How does a small helical protein grip a surface that is part grease and part charge? The site here, on a bacterial WD40/YVTN/BNR-like repeat-containing protein, sets hydrophobic side chains on strands and loops beside arginine, lysine and glutamate. A binder has to cover the nonpolar parts without stranding a charge away from water or a partner.

The target, possibly one domain of the full protein: MEKDVLWTGSDDGLIHVSKDGGKNWENVTPPDAGKWMMWNCVDTDPFKKGTAYFAGTKYKLDDFAPYLYKTEDYGKTWKKIVTGIPAMHFTRAIRADKKRAGLLYAGTEYGMYISYDDGANWQSFQLNL

The starting design, an 85-residue minibinder: HIKSSFNFVILNLIESGEGDIDFLIKIRQLFRNALNGDKKSAKKLIKILEKRLSSLESSGKKSKRTKKAIKAIKNVIKFLKKKLS

Predicted complex (target, then binder):
């Protein structure tokens, strides 16, 4: 975890970052996230400075798509990282593994998804039952 | 029905940041094996889930999502115990 770098996301759709331990906050909300995102989960990458992952949902707007975003530059730019997650499997959580660089896992009510390549591709880890 | 309860248990662990990916993979495999009739896996998973349940029930004020997780864990434990009888 990077010293003095803090992240917030809220159900009002905004993401903020502080680089001074919470004294000052900059709005870094992804411009393509759209309105009314409910940001449910944030995690930082233990191997890469400036890197954070956010999971958001819009299911309360009858939009059941997954919304996962990655920044590598303290929120200056973002990439939507949902390739491989089904269009109706909205993601409530995302975590970066503490032991293996590039390993992420994401939670949905339909099961867990895992990425071995920093979120570029996701594969199912739920039961095929 | 029971698969959705188990998925919610996994989701709750991810949301809370409790349990690393190695733990999540382990309990997923235990559940898969238990569904396939492996009673040893069922007993092991029950023990893990009972510990988690105790932890959640002993916490203070509980959110709606925590209460849903408790219900989901109880459903999975009940199902697994039925498989053992």
């Amino acid at each position: 975890m990077e010293k003095d770098v803090l992240w917030t996301g809220s159900d009002d759709g905004l993401i903020h970052v502080s680089k001074d331990g919470g004294k000052n906050w900059e709005n870094v909300t992804p411009p393509d996230a759209g309105k009314w995102m409910m940001w449910n989960c944030v995690d930082t990458d233990p191997f890469k400075k400036g890197t954070a992952y956010f999971a958001g949902t819009k299911y309360k707007l009858d939009d059941f798509a997954p919304y996962l975003y990655k920044t590598e530059d303290y929120g200056k730019t973002w990439k939507k990282i949902v390739t491989g997650i089904p269009a109706m499997h909205f993601t409530r959580a995302i975590r970066a593994d503490k032991k293996r660089a590039g390993l992420l896992y994401a939670g949905t009510e339909y099961g867990m998804y895992i990425s071995y390549d920093d979120g570029a591709n996701w594969q199912s880890f739920q039961l095929n039952l | 029905h029971i698969k959705s309860s188990f998925n919610f248990v996994i989701l709750n662990l991810i949301e809370s940041g409790e349990g690393d990916i190695d733990f999540l993979i382990k309990i997923r495999q235990l559940f898969r094996n238990a569904l396939n009739g492996d009673k040893k896996s069922a007993k092991k998973l029950i023990k893990i889930l009972e510990k988690r349940l105790s932890s959640l029930e002993s916490s203070g004020k509980k959110s709606k999502r925590t209460k849903k997780a408790i219900k989901a864990i109880k459903n999975v434990i009940k199902f697994l115990k039925k498989k053992l009888s």

All structures and binding changes here come from a model's predictions, and none has been observed in an experiment. Each variant makes substitutions in the parent sequence, the best binder so far, and is compared with it.

## Shortening an acid

E15T replaces a helix 1 glutamate that forms a salt bridge with the target's Arg92 and a backbone hydrogen bond to Arg95. The variant is predicted to bind much worse. Thr15 keeps the hydrogen bond but loses the bridge, suggesting that the charge pair matters.

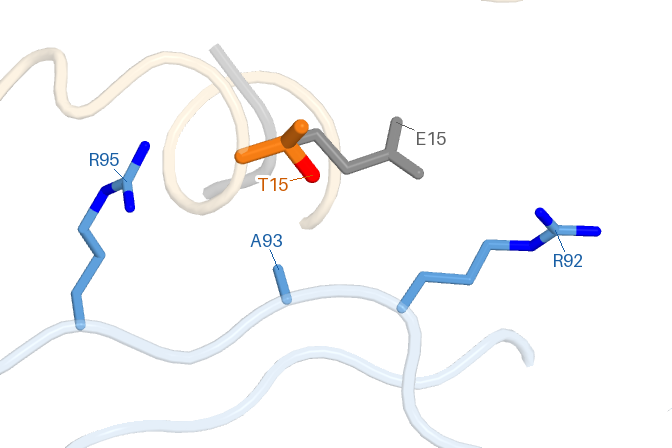
E15T beside Arg92, Ala93 and Arg95, with the old side chain gray, the new one orange and target residues blue. Dashes in these pictures mark polar contacts in a single prediction; the text follows the consensus of the predictions, so the two can differ.

## Substitutions across three helices

In S16V+R32H+R65E, the original Ser16 grazes the target's Arg95, Arg32 rests on Leu127, and Arg65 pairs with Glu109 while lying against the like-charged Arg92. This variant badly underperforms in silico. Val16 remains peripheral, His32 only brushes the target, and Glu65 loses the salt bridge. Putting an acid near the target's Glu109 may be costly, but no substitution is isolated.

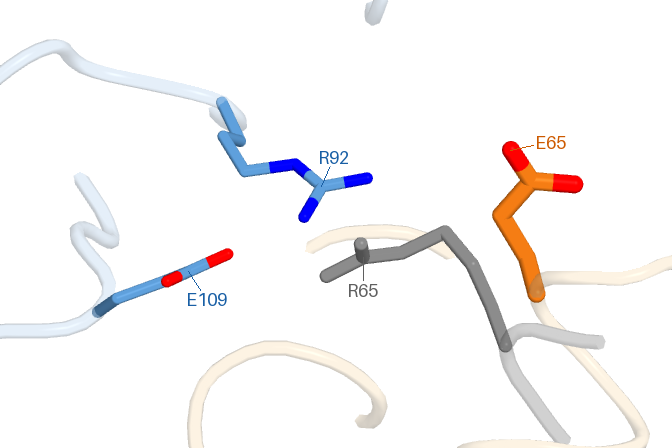
R65E with the target's Arg92 and Glu109.

## Leucine near the N-terminus

K3L removes a lysine that lies against the target's Leu129 and hydrogen-bonds to its backbone. Predicted binding is essentially unchanged, so the parent sequence stays. Leu3 touches Leu127 and Leu129 on the target, perhaps making up in nonpolar contact for the lost bond.

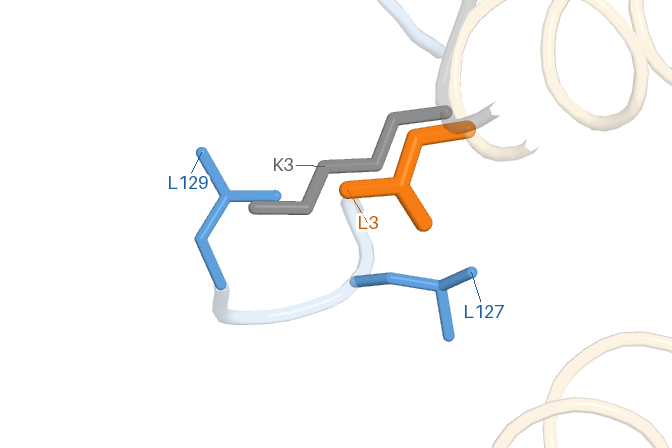
K3L with the target's Leu127 and Leu129.

## An acid at position 11

The binder's Leu11, on helix 1, nestles against the target's Arg92, Gly107, Thr108 and Glu109. With L11E, binding is far less likely, by the model, and no reliable complex emerges. A carboxylate here would probably be partly buried and uncomfortably near Glu109.

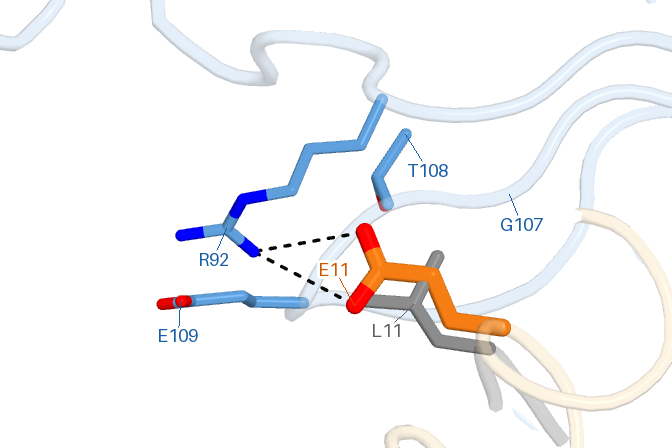
L11E among the target's Arg92, Gly107, Thr108 and Glu109.

## A ring at position 11

L11F keeps that same spot between the target's Arg92 and Glu109 hydrophobic, but enlarges the side chain. It too is predicted to bind much worse, and the model cannot place it with confidence. The space seems to demand leucine's shape as well as its greasiness.

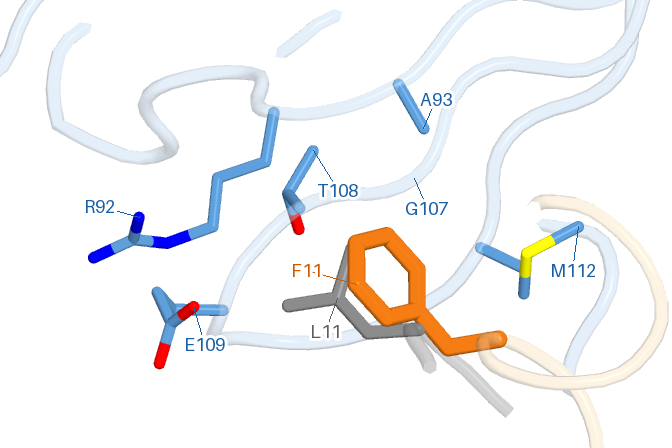
L11F with target residues including Arg92, Gly107, Glu109 and Met112.

## Aspartate at position 16

S16D puts a negative charge where the binder's serine skims the target's Arg95. It performs about like the parent sequence in silico and is not adopted. Asp16 also only skims the arginine, apparently too marginally to form a useful pair.

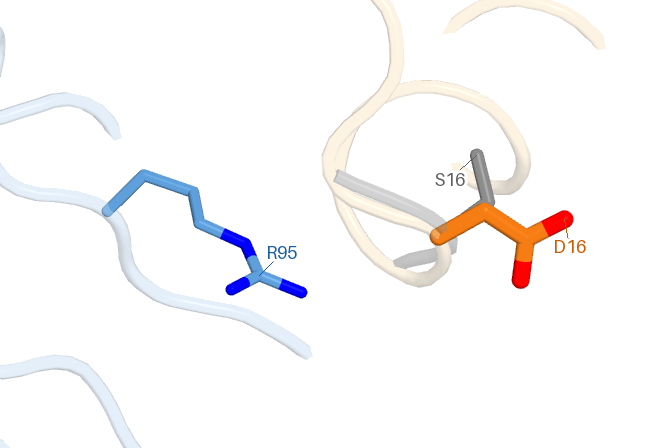
S16D near the target's Arg95.

## Rearranging charges

K3E+I21R+R65Y changes the lysine on the target's Leu129, the arginine paired with Glu109, and a helix 2 isoleucine seated among Leu103, Tyr105, Met112 and Ile114. Predicted binding is far worse, with no dependable docked structure. Forcing arginine into that hydrophobic cluster is a plausible cause, though the other substitutions may contribute.

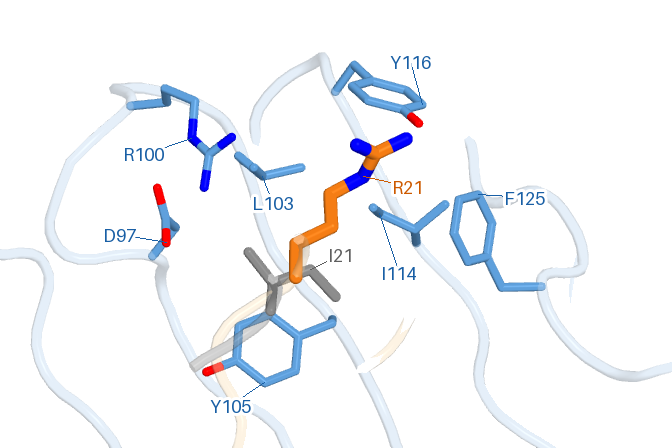
I21R overlaid on the parent's pose, with target residues including Arg100, Leu103, Tyr105 and Ile114.

## Two acids and a valine

Before N7D+D20E+R65V, Asn7 lightly touches the target's loop around Gly111, Asp20 pairs with Lys99, and Arg65 pairs with Glu109. The variant underperforms in silico. Asp7 settles against the target's Gly111, Glu20 switches to Lys98, and Val65 loses the salt bridge. Every variant replacing Arg65 has fared worse, which hints at its value, but each carries other substitutions.

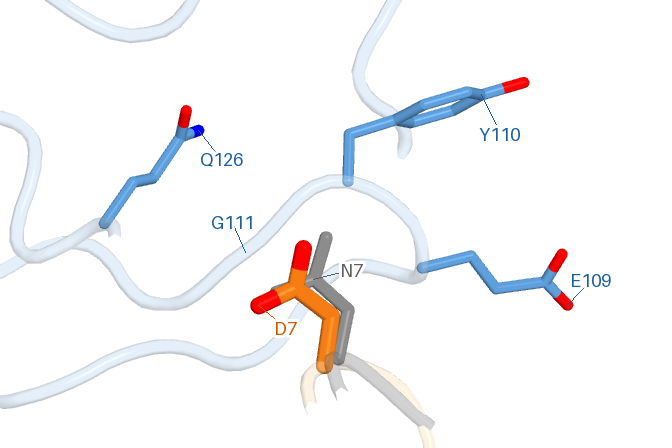
N7D with the target's Glu109, Tyr110, Gly111 and Gln126.

## Tryptophan at position 14

I14W enlarges a helix 1 residue that fits against the target's Ala93, Tyr105 and Met112 and makes a backbone hydrogen bond to Arg95. By the model, it is much less likely to bind, and its placement is uncertain. The indole is probably too large for this space over the strands.

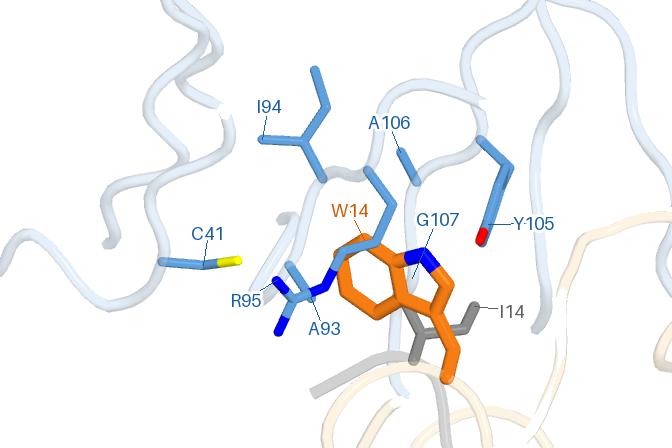
I14W overlaid on the parent's pose, with target residues including Ala93, Arg95, Tyr105 and Gly107.

## Phenylalanine at position 25

The binder's Ile25, on helix 2, leans on the target's Phe125, and I25F makes it aromatic. The model predicts no real change, so the parent sequence stands. Phe25 reaches the target's Ile114 as well as Phe125. There seems to be room here, but extra contact does not guarantee a gain.

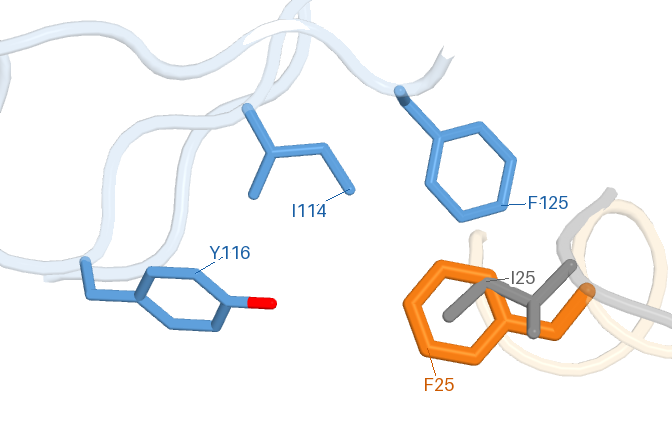
I25F with the target's Ile114, Tyr116 and Phe125.

## Two glutamines and an isoleucine

K3I+I14Q+D22Q alters the lysine on the target's Leu129, the isoleucine over Ala93, and an aspartate paired with Lys99 and Arg100. The combination is predicted to bind much worse. Ile3 keeps touching Leu129 without the hydrogen bond, Gln14 loses Ala93, and Gln22 has no lasting partner. Since K3L is tolerated, the likelier causes are a polar amide in a greasy spot and the lost salt bridges.

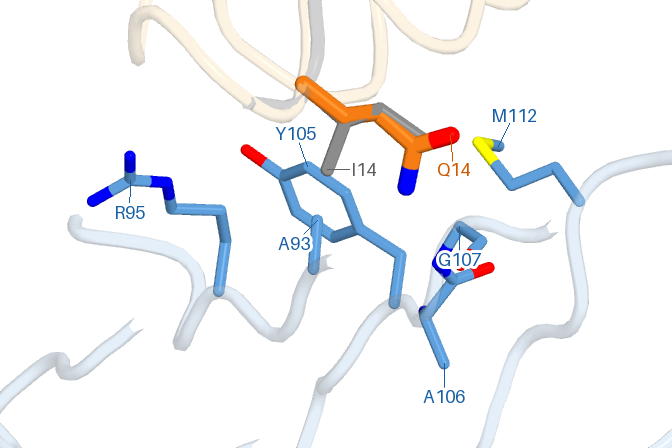
I14Q with target residues including Ala93, Arg95, Tyr105 and Met112.

## A base at position 11

L11R brings a positive charge to the leucine's place against the target's Arg92, Gly107, Thr108 and Glu109. It underperforms severely in silico and yields no trustworthy complex. With an acid, a base and a ring all disfavored, this looks like a snug site for an aliphatic side chain.

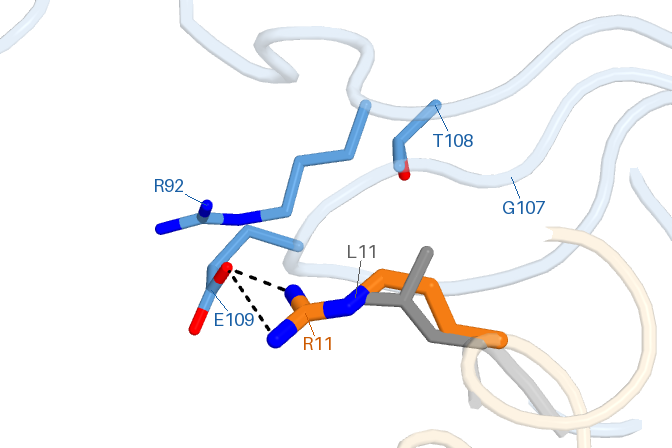
L11R among the target's Arg92, Gly107, Thr108 and Glu109.

## Aspartate at position 14

I14D swaps the isoleucine on the target's Ala93, Tyr105 and Met112 for a short acid. Binding becomes far less likely, by the model, which finds no convincing arrangement. Although the target's Arg95 is close, burying a carboxylate probably costs more than it could repay.

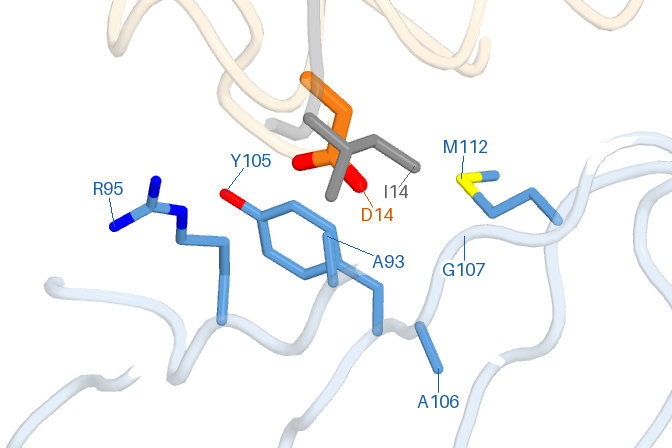
I14D overlaid on the parent's pose, with target residues including Ala93, Arg95, Tyr105 and Met112.

## Two amides and a tyrosine

S16Y+R28Q+K68N replaces the serine near the target's Arg95, an arginine that lies on Phe125 and hydrogen-bonds to its backbone, and a lysine paired with Glu109. In silico it is roughly level with the parent sequence, which is retained. Tyr16 stays peripheral, Gln28 keeps the Phe125 contact without the bond, and Asn68 lets go. Those polar links may be dispensable, or offset as the binder's Gln29 and Arg32 pick up the target's Leu127 and Leu129.

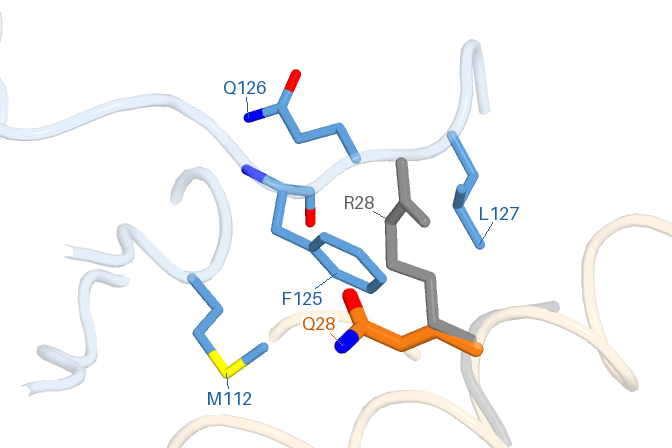
R28Q with the target's Met112, Phe125, Gln126 and Leu127.

## Threonine at position 32

R32T shortens the helix 2 arginine that rests on the target's Leu127. Predicted binding holds steady, and the substitution is not kept. Thr32 hardly reaches the leucine, so that contact probably contributes little.

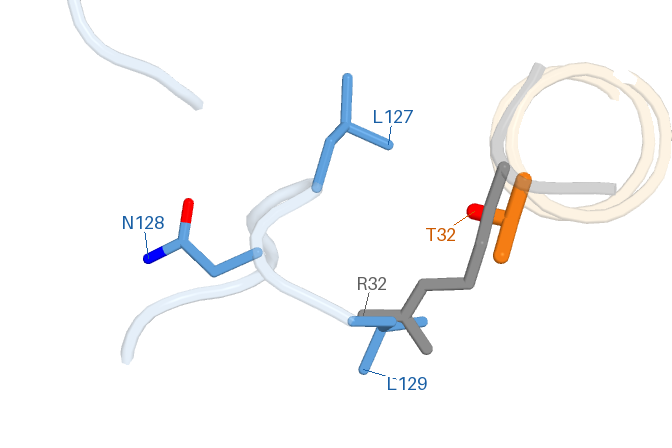
R32T with the target's Leu127, Asn128 and Leu129.

## Tryptophan in a loop

The binder's Gly19 sits in the loop between helices 1 and 2, just brushing the target's Tyr105. G19W is predicted to bind worse. Trp19 gains a backbone hydrogen bond to Tyr105, but the binder's Asp22 loses its salt bridge to Lys99. Replacing a flexible glycine may reshape the turn.

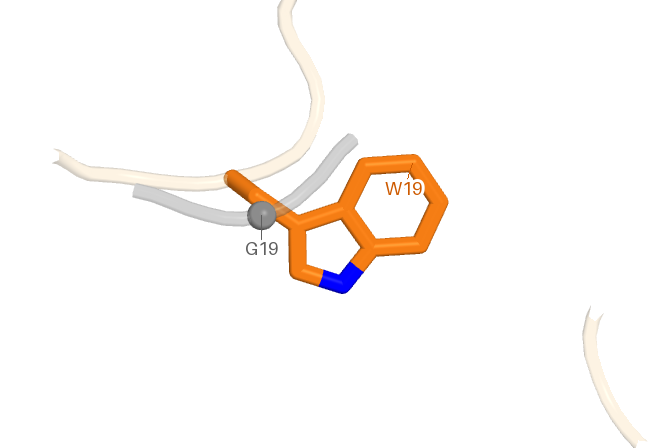
G19W, with no target residue near enough to be drawn.

## Tyrosine at position 28

R28Y puts an aromatic ring in place of the helix 2 arginine that contacts the target's Phe125 and its backbone. The variant outperforms in silico and becomes the parent sequence. Tyr28 keeps the hydrogen bond and spreads across the target's Met112, Phe125, Gln126, Leu127 and Leu129. Nearby, the binder's Phe6 and Arg32 gain Leu129, while Ile10 leaves Met112. A broad ring probably covers this mostly nonpolar patch better than arginine or glutamine.

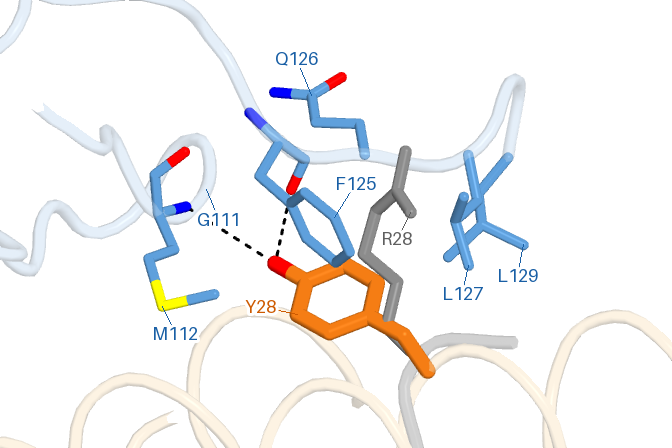
R28Y with target residues including Met112, Phe125, Leu127 and Leu129.

## The terminus and helix 2

H1S+I21F+Q29I changes a histidine with no stable contact, an isoleucine now touching the target's Tyr105, Met112 and Ile114, and a glutamine grazing Leu127. It is predicted to bind better, and all three substitutions are carried forward. Ser1 and Ile29 remain largely uninvolved, while Phe21 keeps Tyr105 and Ile114 and trades Met112 for Leu103. The ring's fit in this hydrophobic cluster is the likeliest explanation, though it is never tested alone.

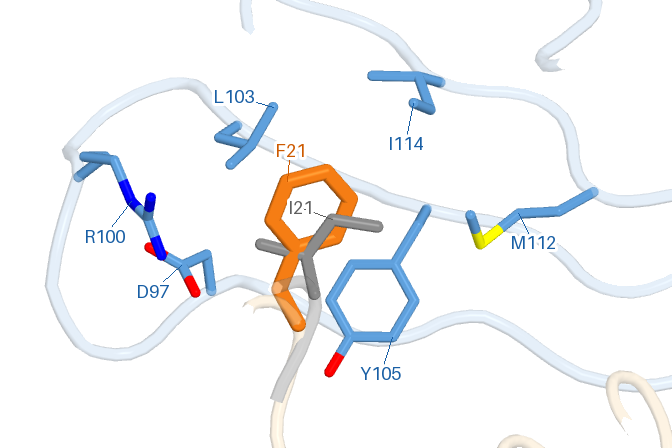
I21F with target residues including Leu103, Tyr105, Met112 and Ile114.

## What this target asks for

The best design overall carries H1S+I21F+R28Y+Q29I. It is predicted to bind far better than the starting design, with a confidently modelled interface.

Its sequence: SIKSSFNFVILNLIESGEGDFDFLIKIYILFRNALNGDKKSAKKLIKILEKRLSSLESSGKKSKRTKKAIKAIKNVIKFLKKKLS

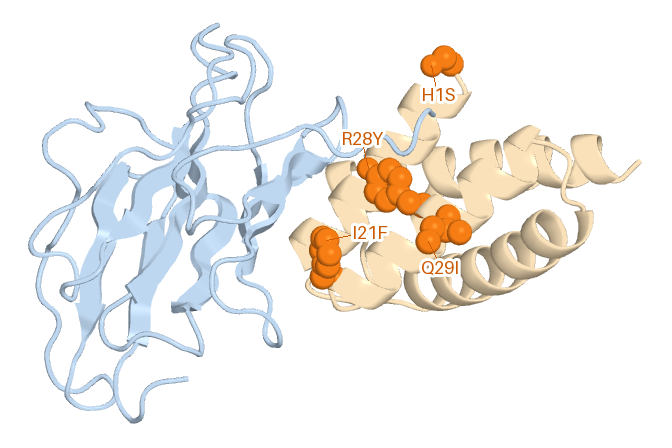
The final complex, with the target pale blue, the binder pale orange and side chains that differ from the start as orange spheres.

On the binder's helix 1, the predictions favor medium-sized aliphatic side chains: Leu11 by the target's Gly107 and Thr108, and Ile14 over Ala93, Tyr105 and Met112. On helix 2 they favor aromatic rings: Tyr28 across Met112, Phe125, Leu127 and Leu129 and, less certainly, Phe21 against Leu103, Tyr105 and Ile114.

Around that core, the model prefers Glu15 paired with the target's Arg92. Combined variants also suggest keeping Asp22 beside Lys99 and Arg100, and Arg65, although its bridge to Glu109 is absent from the final complex. Binder positions 3, 16, 25 and 32 tolerate some change without a predicted gain. The predictions argue against charges or large rings at 11 and 14, a charge at 21 (on weaker evidence), and bulk at the loop's Gly19.